# Fitting a nanobody to a Haloferax metal-binding protein

How does a binder cover an oily patch that is bordered by charges? This site on a metal-binding protein from Haloferax sets leucines, valines and tyrosines among acidic side chains and an arginine. Burying the nonpolar surface is favorable, but any polar group that loses its water needs a new partner.

The target sequence: MKKNELIHLHTLLVEIGGEYLEAGVASRDDLQPYYQLDIGPVALRCSRDDHEYAVRTLMTALAVCAAHDLGRDPTEVPGQHLLRDDATTRSTDQRVTSH

The starting nanobody (VHH): QVQLQESGGGLVQAGGSLRLSCAASGRSISDMNLGWYRQAPGKEREFVATITDRGRTNYADSVKGRFTISRDNAKNTVYLQMNSLKPEDTAVYYCAAINILYNISDLSNPDAPTYWGQGTQVTVSS

The two are predicted to dock like this:
């Protein structure tokens, strides 16, 4: 997926996240793993890989909220290692910024 | 959906002060990032000041130390206190609301806001 396409997807997921917060489907704590990355859809000097990592993290967090809201088992959502505290302290190989 | 209405603009002499207000309706601002942006004739809209839902502020270099953004969630209102005004501050000033998932680094980008007010004219005479 091209960087521009990832940015558009990233923007869409942020809008969905805003709706989840407004409706009470998500709390700020539920989305904290995404927020603490400081990788926004219009952020300057973010790489394609930064946007992909942010997209995966936000999508996973929203899917967990959706599963809970629907009365489904949230532990069945794949990728939940992205929501753990140690995800932000891992090696920067996925988050390397390039010129 | 949120509606934003600016007020407090006008004509002021250089060195003077103005306080802009932006009243929000339709939704509480407590869940939003807010900002002020401005556009002079023939120029692109530019970032002036932003404030997050948690109260962190950021300012354009050209206004640092002179302008102060604040919010009053109980009144559903955001303010811009403008001191030591200069003729180059002459512009239409827009209040804007931004999704709280945008971080402070996003808020300086004029593409970040989702909702805009209609604007208020500020004219600073020499």
């Amino acid at each position: 997926m091209k960087k521009n396409e990832l940015i558009h997807l990233h923007t869409l997921l942020v809008e969905i996240g805003g709706e989840y917060l407004e409706a009470g489907v998500a709390s700020r704590d539920d989305l904290q793993p995404y927020y603490q990355l400081d990788i926004g859809p219009v952020a300057l000097r973010c790489s394609r890989d930064d946007h992909e990592y942010a997209v995966r993290t936000l999508m996973t967090a929203l899917a967990v909220c959706a599963a809970h809201d629907l009365g489904r088992d949230p532990t069945e959502v794949p990728g939940q290692h992205l929501l753990r505290d140690d995800a932000t302290t891992r090696s920067t190989d996925q988050r390397v910024t390039s010129h | 959906q949120v509606q934003l209405q600016e007020s407090g603009g006008g004509l002021v002499q250089a060195g003077g002060s103005l306080r802009l207000s932006c009243a929000a309706s339709g939704r509480s601002i407590s869940d939003m990032n807010l900002g002020w942006y401005r556009q002079a004739p023939g120029k692109e809209r530019e970032f002036v000041a932003t404030i997050t839902d948690r109260g962190r502020t950021n300012y354009a270099d050209s206004v640092k130390g002179r302008f102060t953004i604040s919010r009053d969630n109980a009144k559903n209102t955001v303010y811009l206190q403008m001191n030591s005004l200069k003729p180059e501050d002459t512009a239409v000033y827009y209040c804007a609301a931004i999704n709280i998932l945008y971080n402070i680094s996003d808020l300086s980008n004029p593409d970040a806001p989702t909702y805009w007010g209609q604007g208020t004219q500020v004219t600073v005479s020499s």

Residues are numbered sequentially along each chain, not by an antibody scheme. All structures and binding effects here are computed estimates that only experiments could confirm. Each round makes one replacement in the parent, the best design so far.

## D53->I

D53, in the binder's CDR2 loop, forms a salt bridge with target R28. What happens when nonpolar isoleucine takes its place?

The replacement is predicted to weaken binding, and the parent stays. No reliable bound structure emerges, but the likely cost is the lost charge pair.

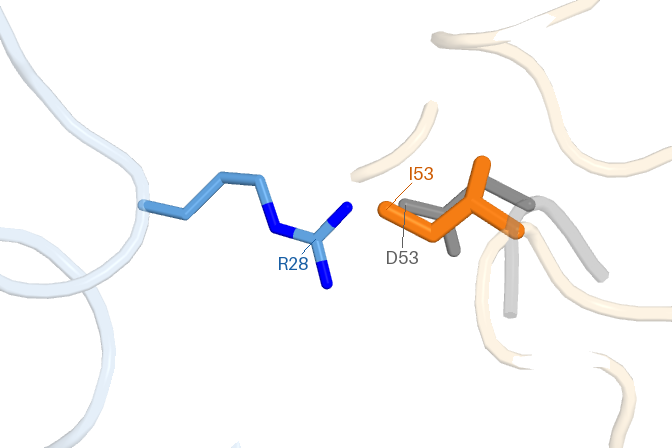
D53->I beside target R28, with the old side chain in gray, the new one in orange and the target in blue. Dashes in these pictures mark polar contacts in a single prediction; the text goes by what most predictions agree on, which may be fewer bonds.

## L101->W

In CDR3, binder L101 nestles among target V14, G17, L21, L31 and Y34. Does this hydrophobic pocket suit tryptophan?

Predicted binding weakens, so leucine remains. The variant cannot be placed with confidence; its double ring may simply be too bulky for the space.

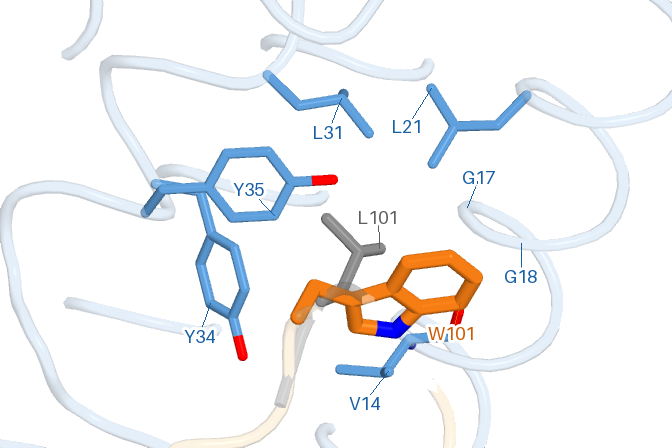
L101->W among target residues including V14, L21, L31 and Y34.

## D31->F

Binder D31, in CDR1, only grazes target R28. What comes of trading its charge for an aromatic ring?

D31->F is predicted to strengthen binding greatly, and this variant becomes the parent. F31 lies against target E22, and binder R54 now meets target R28, although CDR3 gives up some contact with target L21, Y34 and G40. The ring probably covers surface that the short, hydrated aspartate leaves exposed, including the carbon stem of the glutamate.

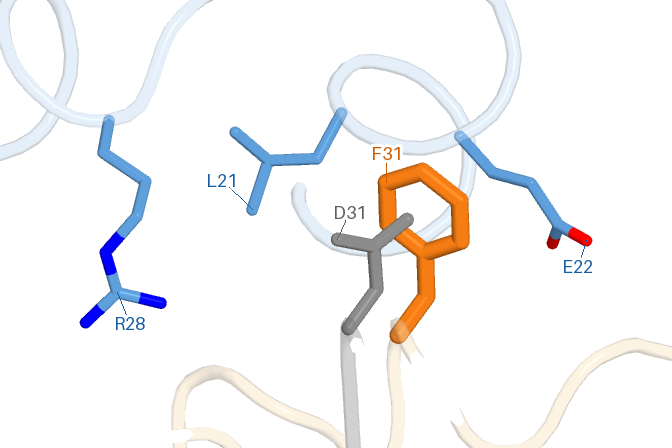
D31->F with target L21, E22 and R28.

## S30->E

Next door, binder S30 has no lasting contact with the target. Would a longer, acidic side chain find one?

Predicted binding hardly changes, and the parent is kept. Binder I100 gains contact with target L21, but E30 itself finds no steady partner and presumably faces water.

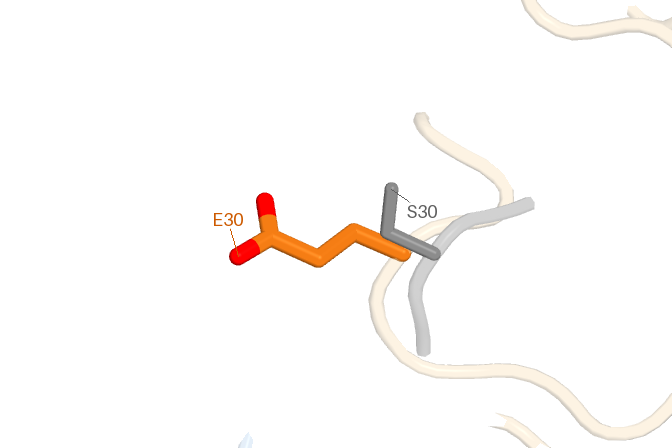
S30->E, with no target residue near enough to draw.

## Y102->W

Binder Y102, in CDR3, rests between V14 on a target helix and P41 and V42 on a target loop. How does a larger aromatic fare?

Tryptophan is predicted to weaken binding sharply and is dropped. With no dependable pose to inspect, we can only suspect that it fits poorly between helix and loop.

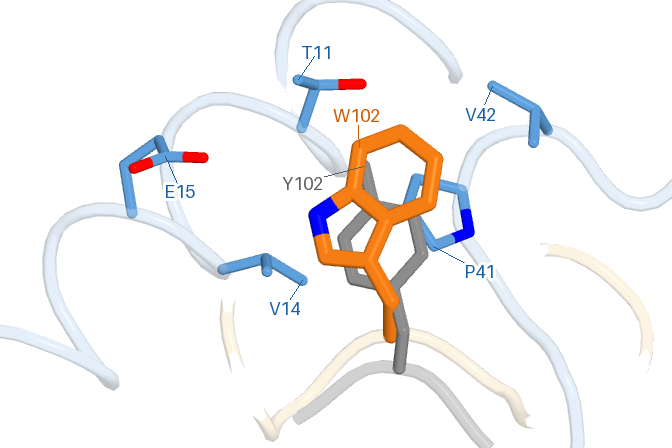
Y102->W with target T11, V14, E15, P41 and V42.

## R27->K

R27, in the binder's CDR1, makes a salt bridge to target E22. Can lysine do the same job?

Binding is predicted to stay about level, so the parent stands. K27 keeps the bridge, suggesting that either positive group will serve.

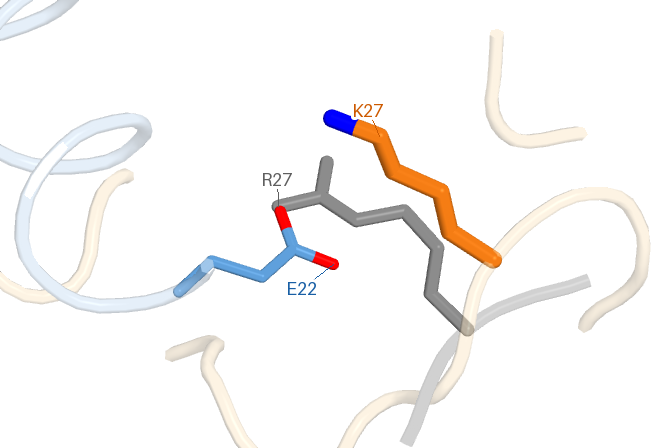
R27->K beside target E22.

## I100->V

Binder I100, in CDR3, lightly brushes target G18, L21, R28 and Y35. Does trimming it by one carbon matter?

The predicted effect is negligible, and isoleucine stays. Valine skims the same residues, so the extra carbon probably contributes little.

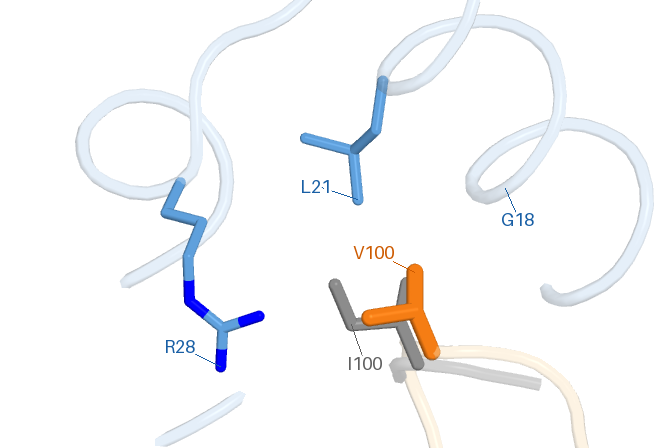
I100->V near target G18, L21 and R28.

## L101->I

In this parent, binder L101 contacts target V14, G17, L21 and L31. What if the same atoms are rearranged as isoleucine?

This is predicted to weaken binding severely, and leucine is retained. I101 touches target V14, G17, L31, Y34 and L58, leaving L21 to binder I100, while binder Y102 loses target V42. Branching next to the backbone may change how the loop sits, even though the pocket remains occupied.

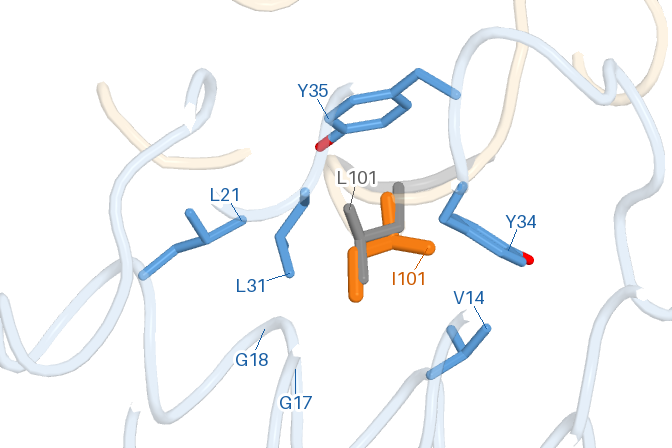
L101->I among target residues including V14, G17, L21 and L31.

## R27->G

Glycine removes the binder side chain that pairs with target E22. How much does the interface notice?

R27->G is predicted to weaken binding and goes no further. G27 makes no persistent contact. Since lysine is tolerated, the missing positive charge is the likely cause, though added flexibility could contribute.

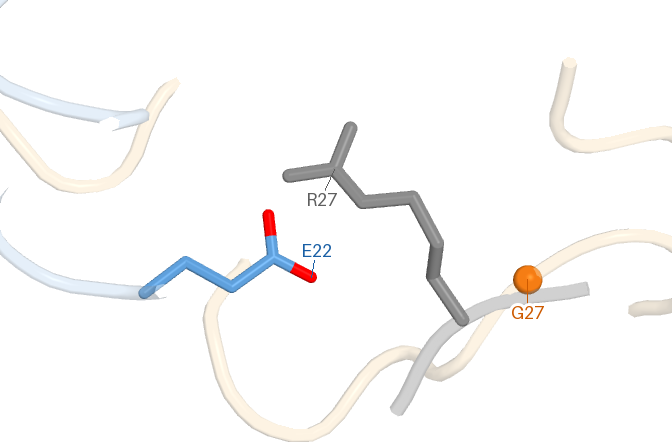
R27->G beside target E22.

## R54->K

Binder R54, in CDR2, leans against target R28, bringing like charges close together. Does lysine alter that balance?

Predicted binding is essentially unchanged, and the parent remains. K54 also lies against R28, as does binder I100 now. Both the contact and any repulsion seem to be preserved.

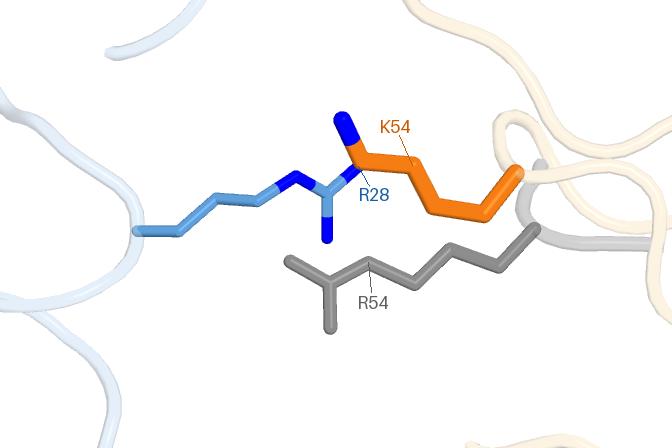
R54->K beside target R28.

## N103->L

Binder N103, in CDR3, touches and hydrogen-bonds to target Y35 and D38, including the backbone of Y35. Can leucine, similar in shape but nonpolar, stand in?

Leucine is predicted to weaken binding, so asparagine stays. L103 contacts target D38 and I39, and binder I100 and L101 gain some packing. However, the asparagine's hydrogen bonds vanish, along with the one from binder S105 to target D38. The new packing apparently cannot repay the lost polar pairing.

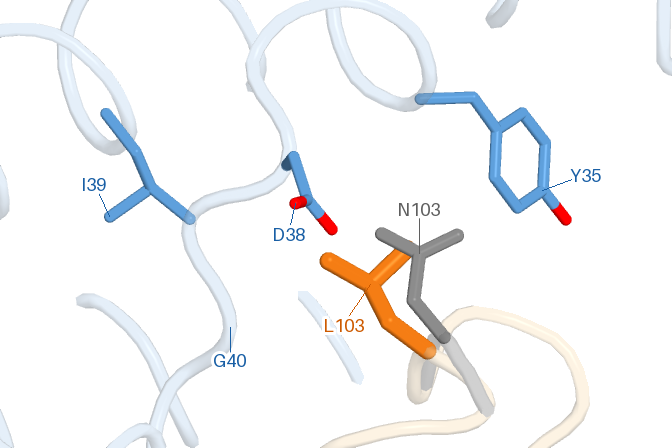
N103->L with target Y35, D38, I39 and G40.

## L101->T

Return to binder L101, seated against target V14, G17, L21 and L31. What does a smaller, partly polar threonine do there?

It is predicted to weaken binding greatly and is set aside. T101 reaches only target V14 and G17. Binder N99 loses its hold on target V14, and binder Y102 loses V42, despite new hydrogen bonds to target E15 and E22. Threonine probably underfills the pocket, and it shares isoleucine's branch next to the backbone.

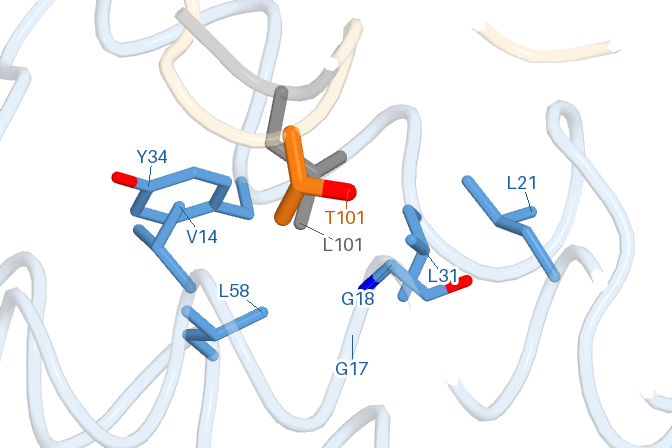
L101->T among target residues including V14, G17, L21 and L31.

## Y102->V

The ring of binder Y102 spans target V14, P41 and V42. Is a compact hydrophobic side chain enough?

With valine, predicted binding weakens, and tyrosine is kept. V102 has no stable contact, binder R54 parts from target R28, and binder N103 loses its bond to the target Y35 backbone. Valine seems too short for a gap in which tryptophan may be too large.

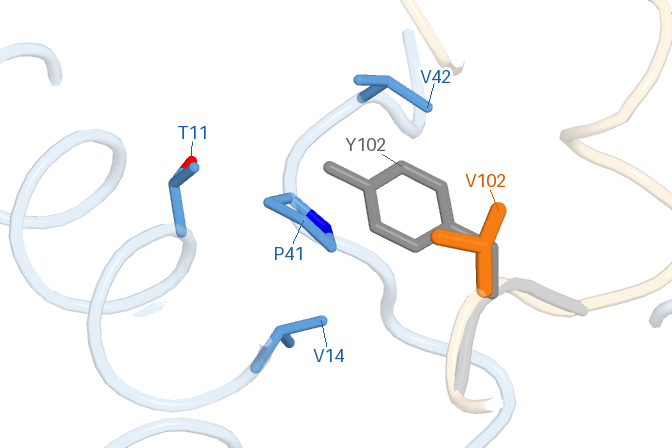
Y102->V with target T11, V14, P41 and V42.

## S105->P

Binder S105, in CDR3, hydrogen-bonds to target D38. What follows when proline, which cannot donate that bond, replaces it?

S105->P is predicted to strengthen binding and joins F31 in the new parent. P105 has no steady target contact, and CDR3 loses some contact with target V14 and V42. In CDR1, however, R27 gains a salt bridge to target E15 and lies against E22, while the backbone of binder S28 hydrogen-bonds to E22. Proline may stiffen CDR3 in a way that seats the whole binder better, though the contacts do not establish this.

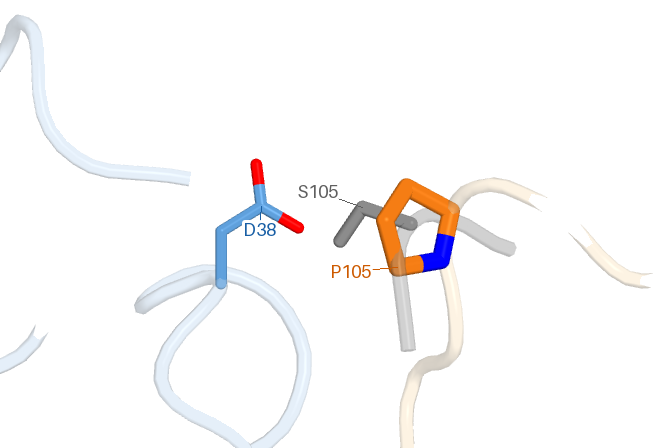
S105->P beside target D38.

## S28->E

Binder S28 now sits against target E22 and bonds to it through the backbone. Does the side chain matter if it becomes glutamate?

The replacement is predicted to weaken binding markedly, so serine remains. E28 holds no contact, binder R27 loses its bridge to target E15 and its packing with E22, and binder S30 loses a backbone bond to target R28. CDR3 regains some packing, but repulsion from E22 plausibly pushes CDR1 away.

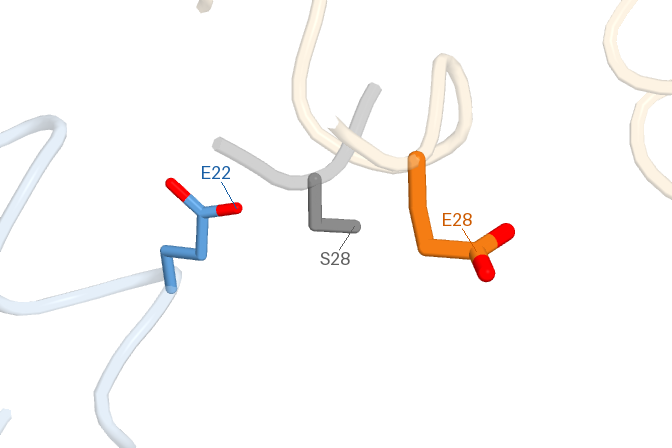
S28->E beside target E22.

## I100->M

In the current parent, binder I100 touches target L21. What does a longer, more flexible methionine offer?

Binding is predicted to be much the same, and the parent is unchanged. M100 contacts target Y35 instead, while binder L101 loses a backbone hydrogen bond to target Y34. As with valine, the position appears tolerant of different nonpolar shapes.

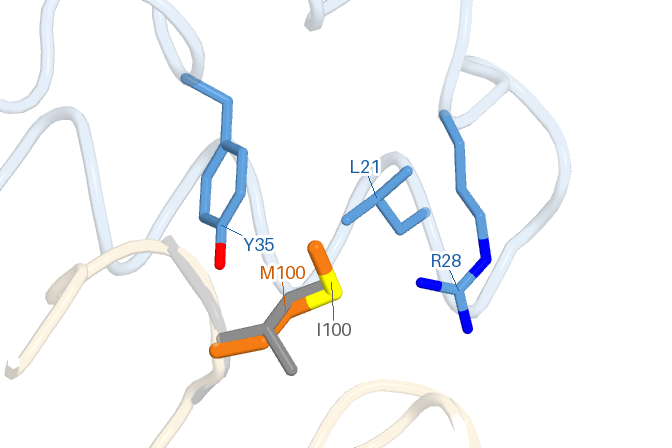
I100->M with target L21, R28 and Y35.

## F31->Q

Binder F31 now covers target L21, E22 and R28. With charged neighbors like these, how does polar glutamine compare?

Glutamine is predicted to weaken binding substantially and is not carried forward. Q31 only grazes target L21, and the binder shifts: CDR1 loses bonds to target E15 and E22 as CDR3 gains contacts with Y35 and G40. Both aspartate and glutamine fall far short of phenylalanine, which suggests a need for broad nonpolar surface.

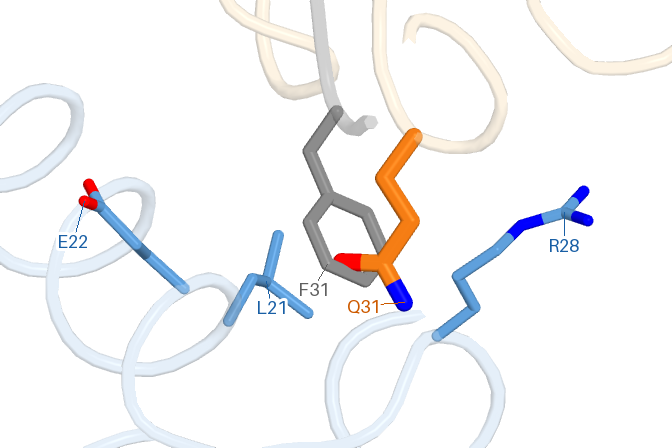
F31->Q with target L21, E22 and R28.

## R56->S

Binder R56, in CDR2, makes no sustained contact with the target. Does exchanging it for a small, neutral serine have any effect?

No appreciable change in binding is predicted, so arginine stays. S56 also has no steady partner, and the position probably lies outside the working interface.

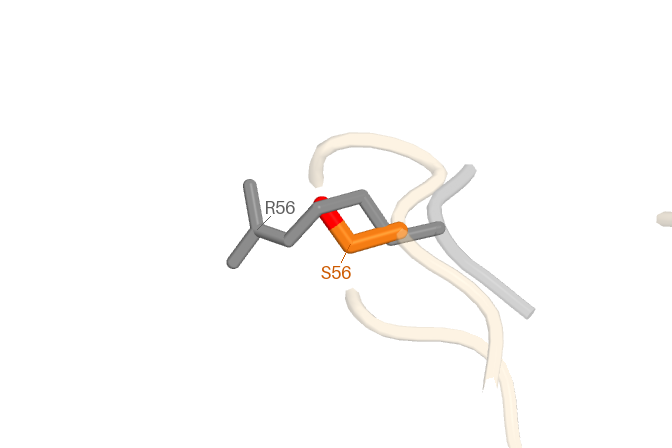
R56->S, with no target residue near enough to draw.

## What this target wants

The best design carries D31->F and S105->P. Its modelled interface is confident, and it is predicted to bind far more strongly than the start.

Its sequence: QVQLQESGGGLVQAGGSLRLSCAASGRSISFMNLGWYRQAPGKEREFVATITDRGRTNYADSVKGRFTISRDNAKNTVYLQMNSLKPEDTAVYYCAAINILYNIPDLSNPDAPTYWGQGTQVTVSS

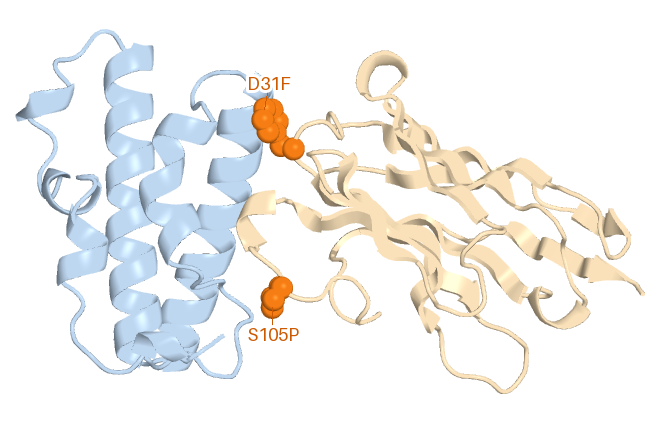
The final complex, with the target in pale blue, the binder in pale orange and the side chains from D31->F and S105->P as orange spheres.

The predictions favor closely fitted hydrophobic and aromatic side chains at binder positions 31, 101 and 102. Phenylalanine at 31 covers target L21, E22 and R28. Leucine at 101 fills the pocket of target V14, G17, L21 and L31. Tyrosine at 102 spans helix and loop and hydrogen-bonds to target E15.

Around these, they favor matched polar partners on the binder: arginine or lysine at 27 for target E22, aspartate at 53 for target R28, and asparagine at 103 for the target Y35 backbone. Proline is preferred at 105, perhaps for loop shape. Binder positions 30, 54, 56 and 100 tolerate the replacements tried.

The predictions argue against aspartate or glutamine at binder position 31, an acid at 28, bulk or branching next to the backbone at 101, a larger or much smaller side chain at 102, and nonpolar replacements for the polar partners at 53 and 103.